# Side-chain replacements in a nanobody against a Uma2 family endonuclease

The target was a Uma2 family endonuclease from Austwickia sp., or possibly one domain of it. The site combined an aromatic helical face, neighbouring strands, and loops rich in charged residues.

Target sequence: MTAAPVRCLSIDEFFAEYSDREGERWELVAGVPVMSPTESPTNRATAFTIGFHLRCQLGTEYHFEPDSDVFLPPTRGRDTVRIPDLLVRRRVAGVRPEHGDRSEVVLVVEVVSPGSVRTDRVTKRREYAAARIPNYLIVDVRHETPTLTLYDTLVEPTNAGDAAATTYPHYADPTGDGTSVTLRIDGHAITLTATDLANAL

Starting nanobody, 118 residues: EVQLVESGGGLVQPGGSLRLSCTASGMILGLYENGWYRQAPGNQRELAATIDIFGFIKYADSVKGRFTISRDKNTVYLQMNSLKPEDTAVYYCHLYNPSRFWGYGDYWGQGTQVTVSS

Computed backbone of the complex, before any changes:
């Protein structure tokens, strides 16, 4: 018996094999299934606390979706599916978006877990920008004082480079010192502070 | 298997009241957005009322002040007062949680007819 060739999965193949694995949390990263870290109670509470705060400010015209799939643009033709800790999307009158749809997403939140820092700050920063998600928030609660990193400025390619390569935007570097961020969503301005988050946890 | 069972529809005169019920045995309703939608003949299905995962309630403008959504252990209710002919529709219960990991579901009831006519 010889080893089968390793190949990338499509989204359909990924869900056929990985969606019903109880107790396991799988993402698809450029065609390769990757197990996500086990969600801690603190990370879940943090995501929910942020969601509640945002809901109070944004009102009823948005869906707040903890642990919901989002389908991202392919990397070199290979599919990616992420499960952000919180996903916020515009509510379209009377219609639920299809599974994994990204067209109305206004914010993705990732809460840092041990071993995820590079993935959150490098890989997902690139992936969410390519998806043109206008706001990407990284929240780190591993230390006494939480830190907040907001990517909210998409920069379109100005040097197209190789025409066969990606033309995806990137996020400009964030400003500030990690103690406060202001989200701007459809004309709403919402301030989150590390102190308020720490007090609510 | 999850089943949503709606009841409480019927024929009522304008100005009357009905209370719709949607029973969702074996489910924790707080993990879901709980909703009532309606569809009149020839129209698209539209939202009437929801309770989101945080407990906040939204009503469509057309029913605000007349309809009240509520829930108990395993039942979602829609109290409909001051009914008008334009409220005539099939009313659907909807439970929605997009997360695959804790309570995924996009469940619709079979619908219950509400008819408001003299």

Numbering runs sequentially along each chain, without an antibody scheme. All structures and binding effects here were computed and would need confirming by experiment.

Initially, the binder's CDR2 laid F54 and F56 against the helix bearing target F52 and R55, while CDR3 reached target E65 to D69. Each mutant was made from the best design so far, called the reference, and compared with it.

## 1. I53L and Y104F

When it came to I53L and Y104F, predicted binding got better. In CDR2, L53 kept target P66 and added F64. In CDR3, Y104 had lacked a stable partner, whereas phenylalanine settled against target E98 and H99. Either replacement could have helped, and both entered the reference.

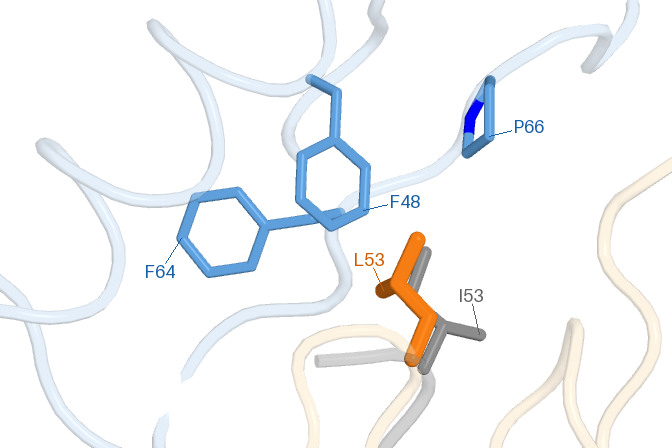
I53L, with the old side chain gray, the new one orange, and target F48, F64 and P66 blue. In every panel, a dashed line is a polar contact in that particular model; the description keeps to bonds found in a majority of the models.

## 2. Y96F and R100N

When Y96F and R100N went into CDR3, predicted affinity fell sharply, and no reliable complex emerged. Y96 had hydrogen-bonded to target E65, while R100 had formed a salt bridge with target D69. Removing the hydroxyl and the charge probably cost those interactions.

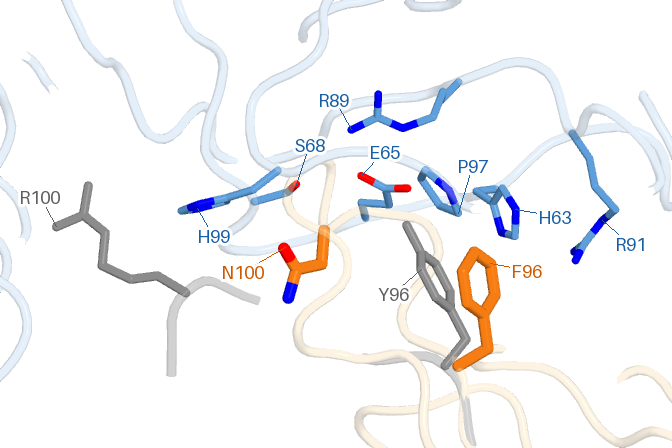
R100N and Y96F overlaid on the reference pose, near target H63, E65 and S68.

## 3. E33D and P98E

With E33D and P98E, modelled binding weakened greatly, leaving the binder's placement uncertain. In CDR1, E33 had paired with target R91, which a shorter aspartate might not reach. In CDR3, P98 had rested on target E65, where another carboxylate would plausibly be repelled.

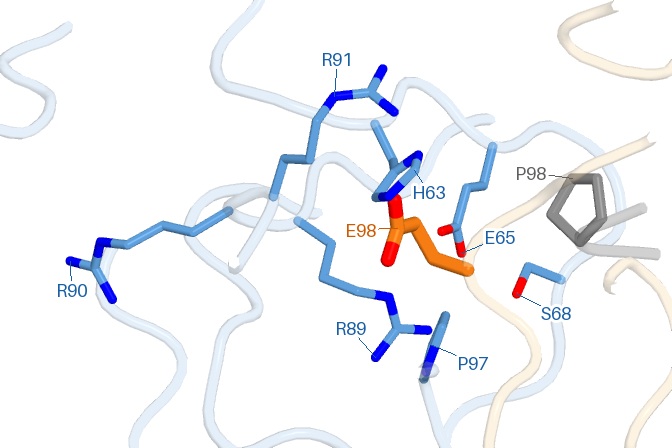
P98E overlaid on the reference pose, near target E65, S68 and R89.

## 4. P98F and F101Y

As for P98F and F101Y, predicted binding got much better. F98 retained contact with target E65 and the backbone hydrogen bond to S68, and also covered P66. Y101 lay against target E22, where phenylalanine had only grazed E24. The added packing probably helped, and both replacements were carried forward.

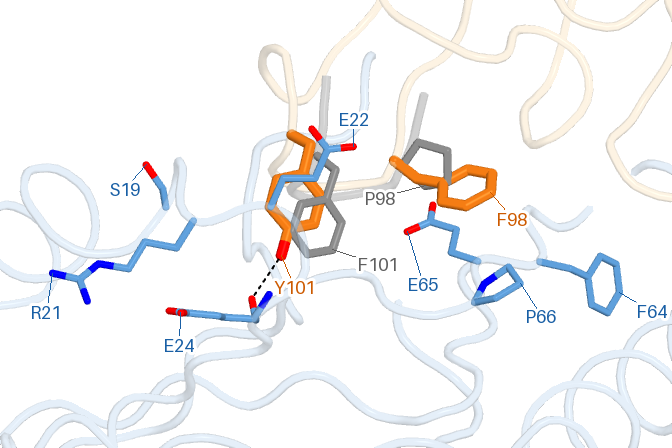
P98F and F101Y with target E22, E24, E65 and P66.

## 5. L53F and F104V

Putting L53F and F104V into the binder lowered computed affinity steeply. F53 gained target F48, but valine kept only P97 of the target's P97–H99 stretch, and binder F98 lost its hydrogen bond to target S68. Valine may have been too small to cover the loop.

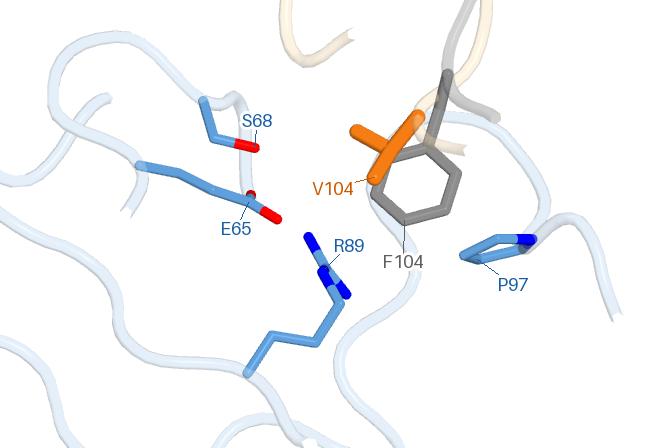
F104V near target R89 and P97, with the reference overlaid on the mutant's pose.

## 6. R100N and Y101M

With R100N and Y101M, predicted binding weakened severely, and the pose was unresolved. Besides pairing with target D69, arginine had lain against F15 and hydrogen-bonded to the W26 backbone. Asparagine probably could not reach as far, though losing the tyrosine beside target E22 may also have mattered.

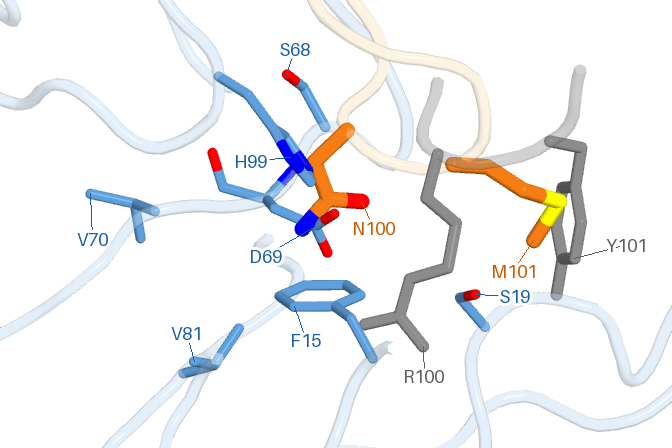
R100N and Y101M overlaid on the reference pose, near target F15, S19 and D69.

## 7. D52E and Y96L

When it came to D52E and Y96L, modelled binding got far worse, with no dependable placement. Glutamate kept the charge that had paired D52 with target R55, but perhaps not the geometry. Leucine offered neither a ring for target H63 nor a hydroxyl for E65.

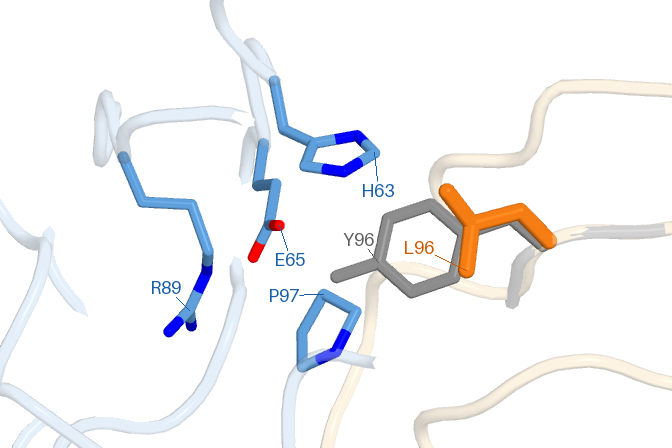
Y96L overlaid on the reference pose, near target H63, E65 and P97.

## 8. K58T and D106K

When K58T and D106K were introduced, predicted affinity rose. In CDR2, K58 had lacked a lasting contact, and threonine merely brushed target T60. In CDR3, K106 traded aspartate's salt bridge with target R96 for a backbone hydrogen bond to it and packing against P97. Binder E33 also gained packing against target H63. These gains may have outweighed placing lysine near the positive target R91. This mutant became the reference.

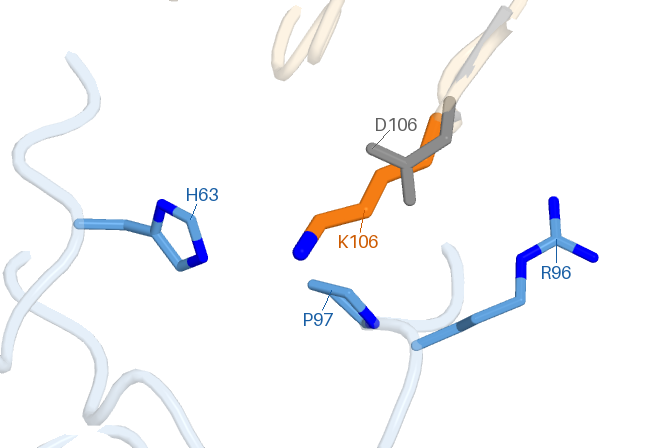
D106K with target H63, R96 and P97.

## 9. L53Y and F98Y

With L53Y and F98Y, computed binding weakened. Y53 exchanged target F64 for F48, while Y98 kept its partners and added packing against target S68. The contacts did not clearly explain the decline.

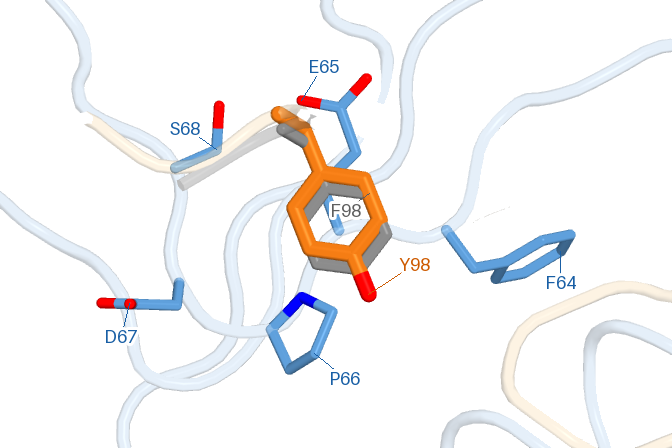
F98Y with target E65, P66 and S68.

## 10. F54L and F56D

For F54L and F56D, predicted binding got much worse, and no convincing complex formed. F54 had nestled among target F48, G51, F52, R55 and F64, with F56 alongside on target F52, R55 and C56. A smaller side chain and a carboxylate presumably suited this largely nonpolar face poorly.

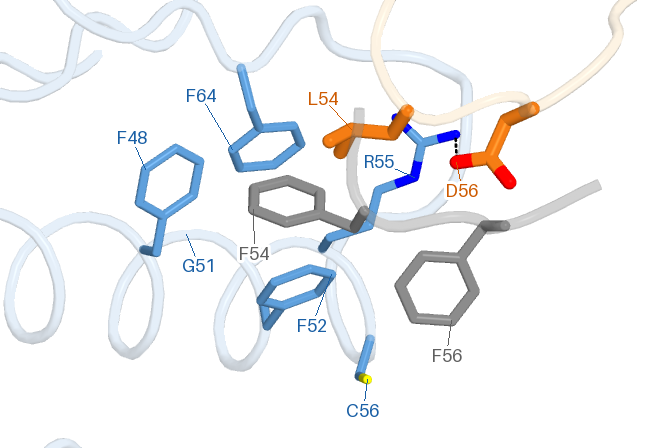
F54L and F56D overlaid on the reference pose, near target F48, F52, R55 and F64.

## 11. F98L and K106D

Once F98L and K106D were in the binder, expected affinity fell a long way. Leucine touched target E65 and P97 but left P66, and binder Y96 lost its hydrogen bond to target E65. D106 recovered the salt bridge with target R96, apparently without compensating.

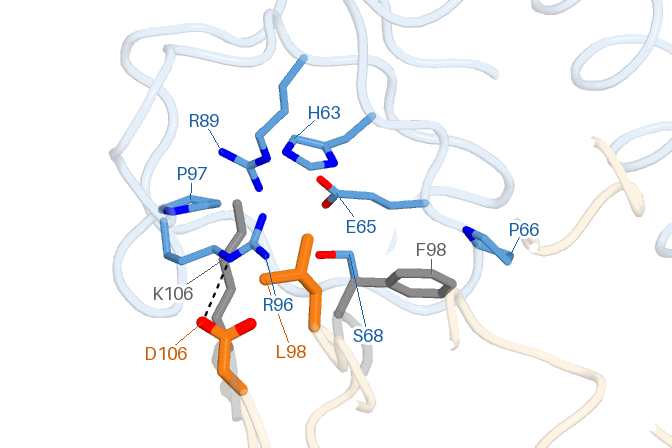
F98L and K106D with target E65, P66, R96 and P97.

## 12. Y101S and K106F

With Y101S and K106F, predicted binding held about steady, and the reference stayed. Serine gave up target E22, while F106 lay against target R96 and P97, and binder W108 also reached target R96. Either both positions were tolerant, or a gain offset a loss.

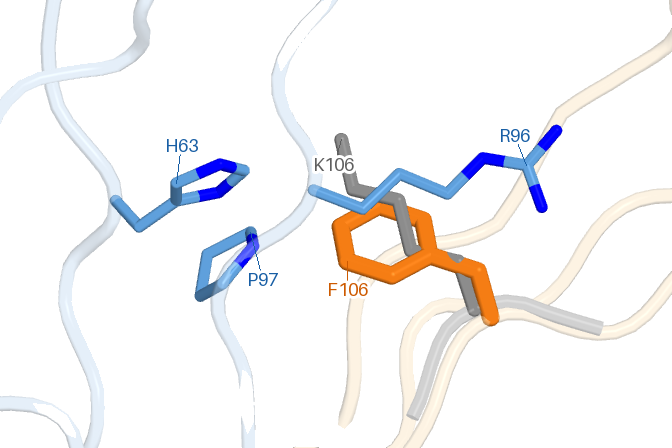
K106F with target H63, R96 and P97.

## 13. D52S and F54W

In the case of D52S and F54W, computed binding got far worse, leaving no trustworthy pose. Serine removed the charge facing target R55, and tryptophan may have been too bulky for phenylalanine's place against target G51 and F64.

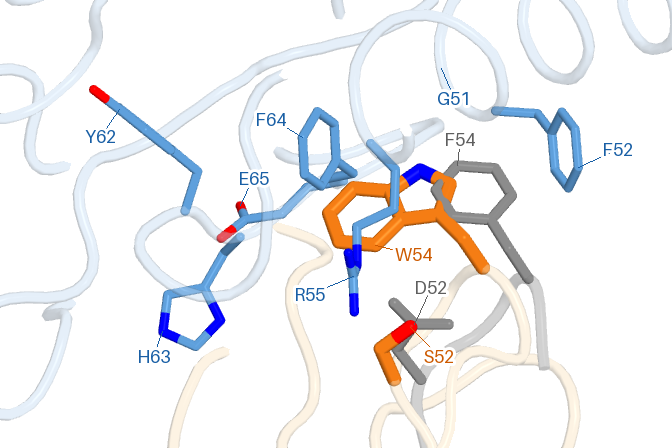
F54W and D52S overlaid on the reference pose, near target G51, R55 and F64.

## 14. Y96F and K106D

Introducing Y96F and K106D lowered predicted affinity. F96 still lay against target H63 and P97, and added R96, but could not hydrogen-bond to E65. D106 again paired with target R96 and left P97. A pose survived here, suggesting that R100N contributed to the larger loss in mutant 2, although the backgrounds differed.

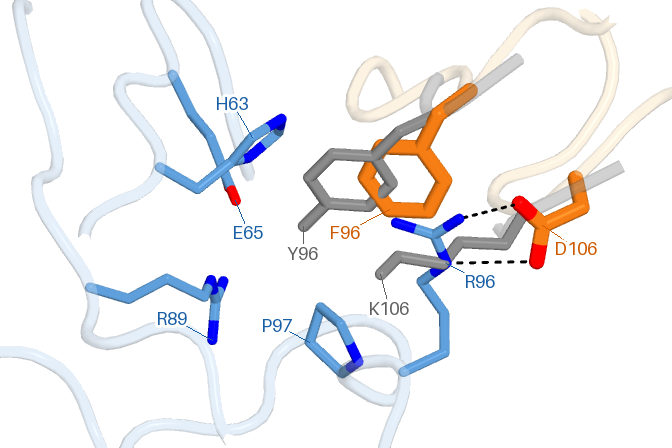
Y96F and K106D with target H63, E65, R96 and P97.

## 15. F98P and F104Y

With F98P and F104Y, both returns to starting residues, modelled binding weakened greatly. Proline relinquished target P66. Y104 hydrogen-bonded to the target H99 backbone but no longer covered P97 or E98. New polar contacts with target R96 elsewhere seemingly could not replace the lost packing.

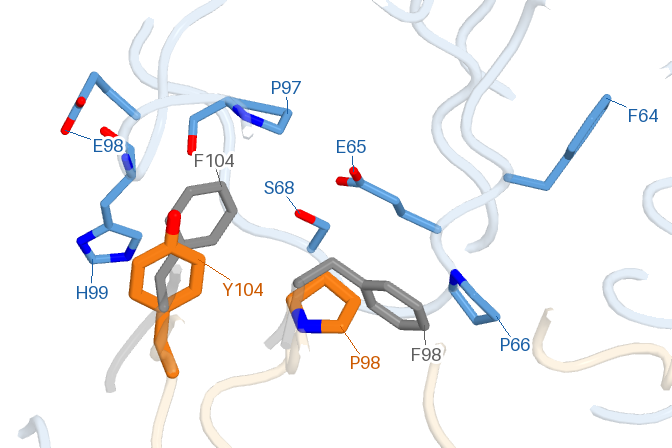
F98P and F104Y with target P66, P97, E98 and H99.

## 16. E33Q and R100M

When it came to E33Q and R100M, predicted binding got much worse, and the binder could not be placed reliably. Both replacements kept long side chains but removed their charges, suggesting a need for the salt bridge from E33 to target R91, that from R100 to target D69, or both.

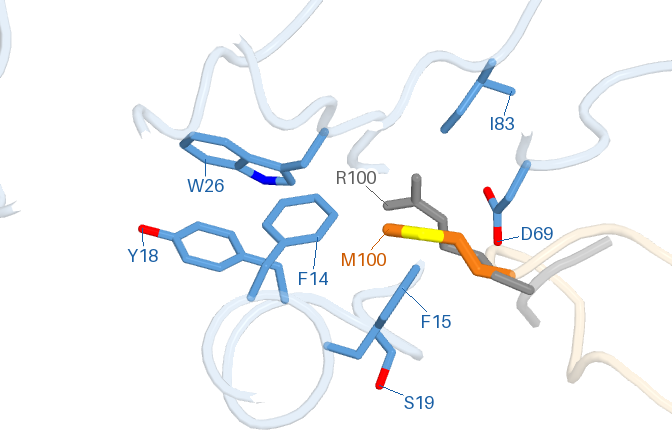
R100M overlaid on the reference pose, near target F15, W26 and D69.

## 17. Y101N and F104L

When Y101N and F104L went in, computed affinity dropped sharply. Asparagine lost target E22, leucine retained only target H99, and binder F98 lost its hydrogen bond to target S68. Since mutant 12 had tolerated a small polar residue at 101, F104L was the likelier cause.

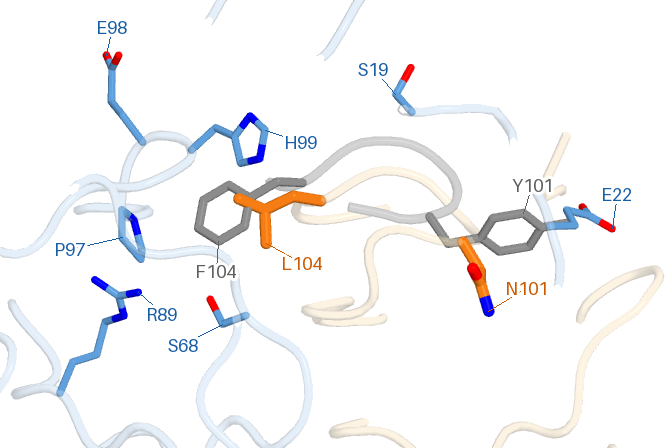
F104L and Y101N with target E22, P97, E98 and H99.

## 18. F56P and R100Y

With F56P and R100Y, predicted binding weakened severely, without a well-defined complex. Proline removed the ring lying on target F52 and C56 and may have distorted CDR2. Tyrosine could not reproduce arginine's salt bridge with target D69.

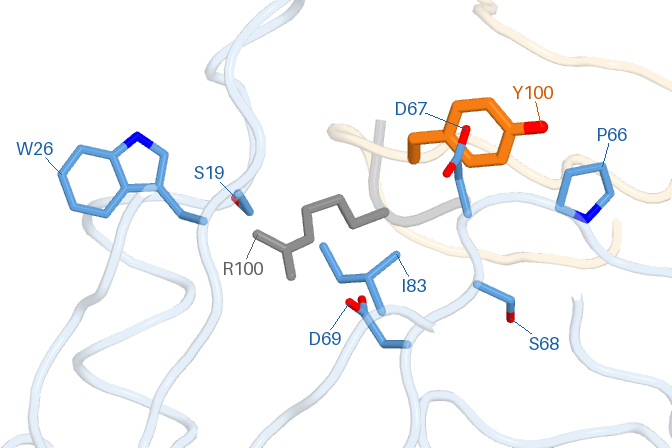
R100Y overlaid on the reference pose, near target W26, D67 and D69.

## What the predictions favored

Mutant 8 was the best design, carrying I53L, K58T, P98F, F101Y, Y104F and D106K. Its interface was confidently modelled, and its predicted binding was far better than that of the starting nanobody.

Final sequence: EVQLVESGGGLVQPGGSLRLSCTASGMILGLYENGWYRQAPGNQRELAATIDLFGFITYADSVKGRFTISRDKNTVYLQMNSLKPEDTAVYYCHLYNFSRYWGFGKYWGQGTQVTVSS

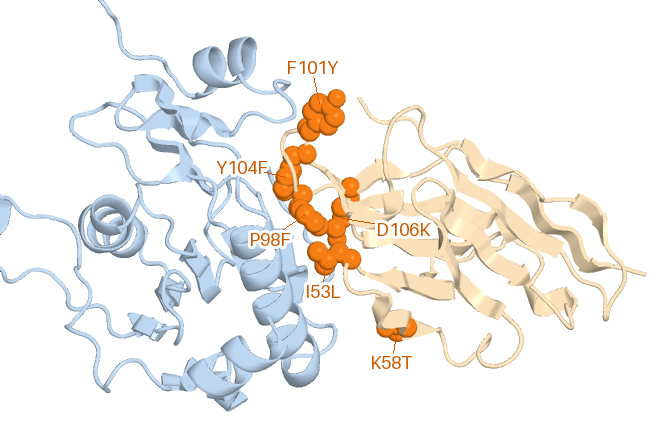
The final complex, with the target pale blue, the binder pale orange, and side chains differing from the start as orange spheres.

Because replacements came in pairs, preferences at single positions remained inferences. The predictions favored binder F54 and F56 on the target's aromatic helix, L53 and F98 around target P66, and F104 across target P97–H99. They also favored polar partners in the binder: E33 for target R91, D52 for target R55, Y96 for target E65, and R100 for target D69 and the W26 backbone.

Binder positions 101 and 106 looked more permissive, although mutants restoring D106 were predicted to bind worse despite its salt bridge. The predictions argued against shortening or neutralizing the charged side chains at 33 and 100, altering D52, placing an aromatic ring at 53, or exchanging the phenylalanines at 54, 56, 98 and 104.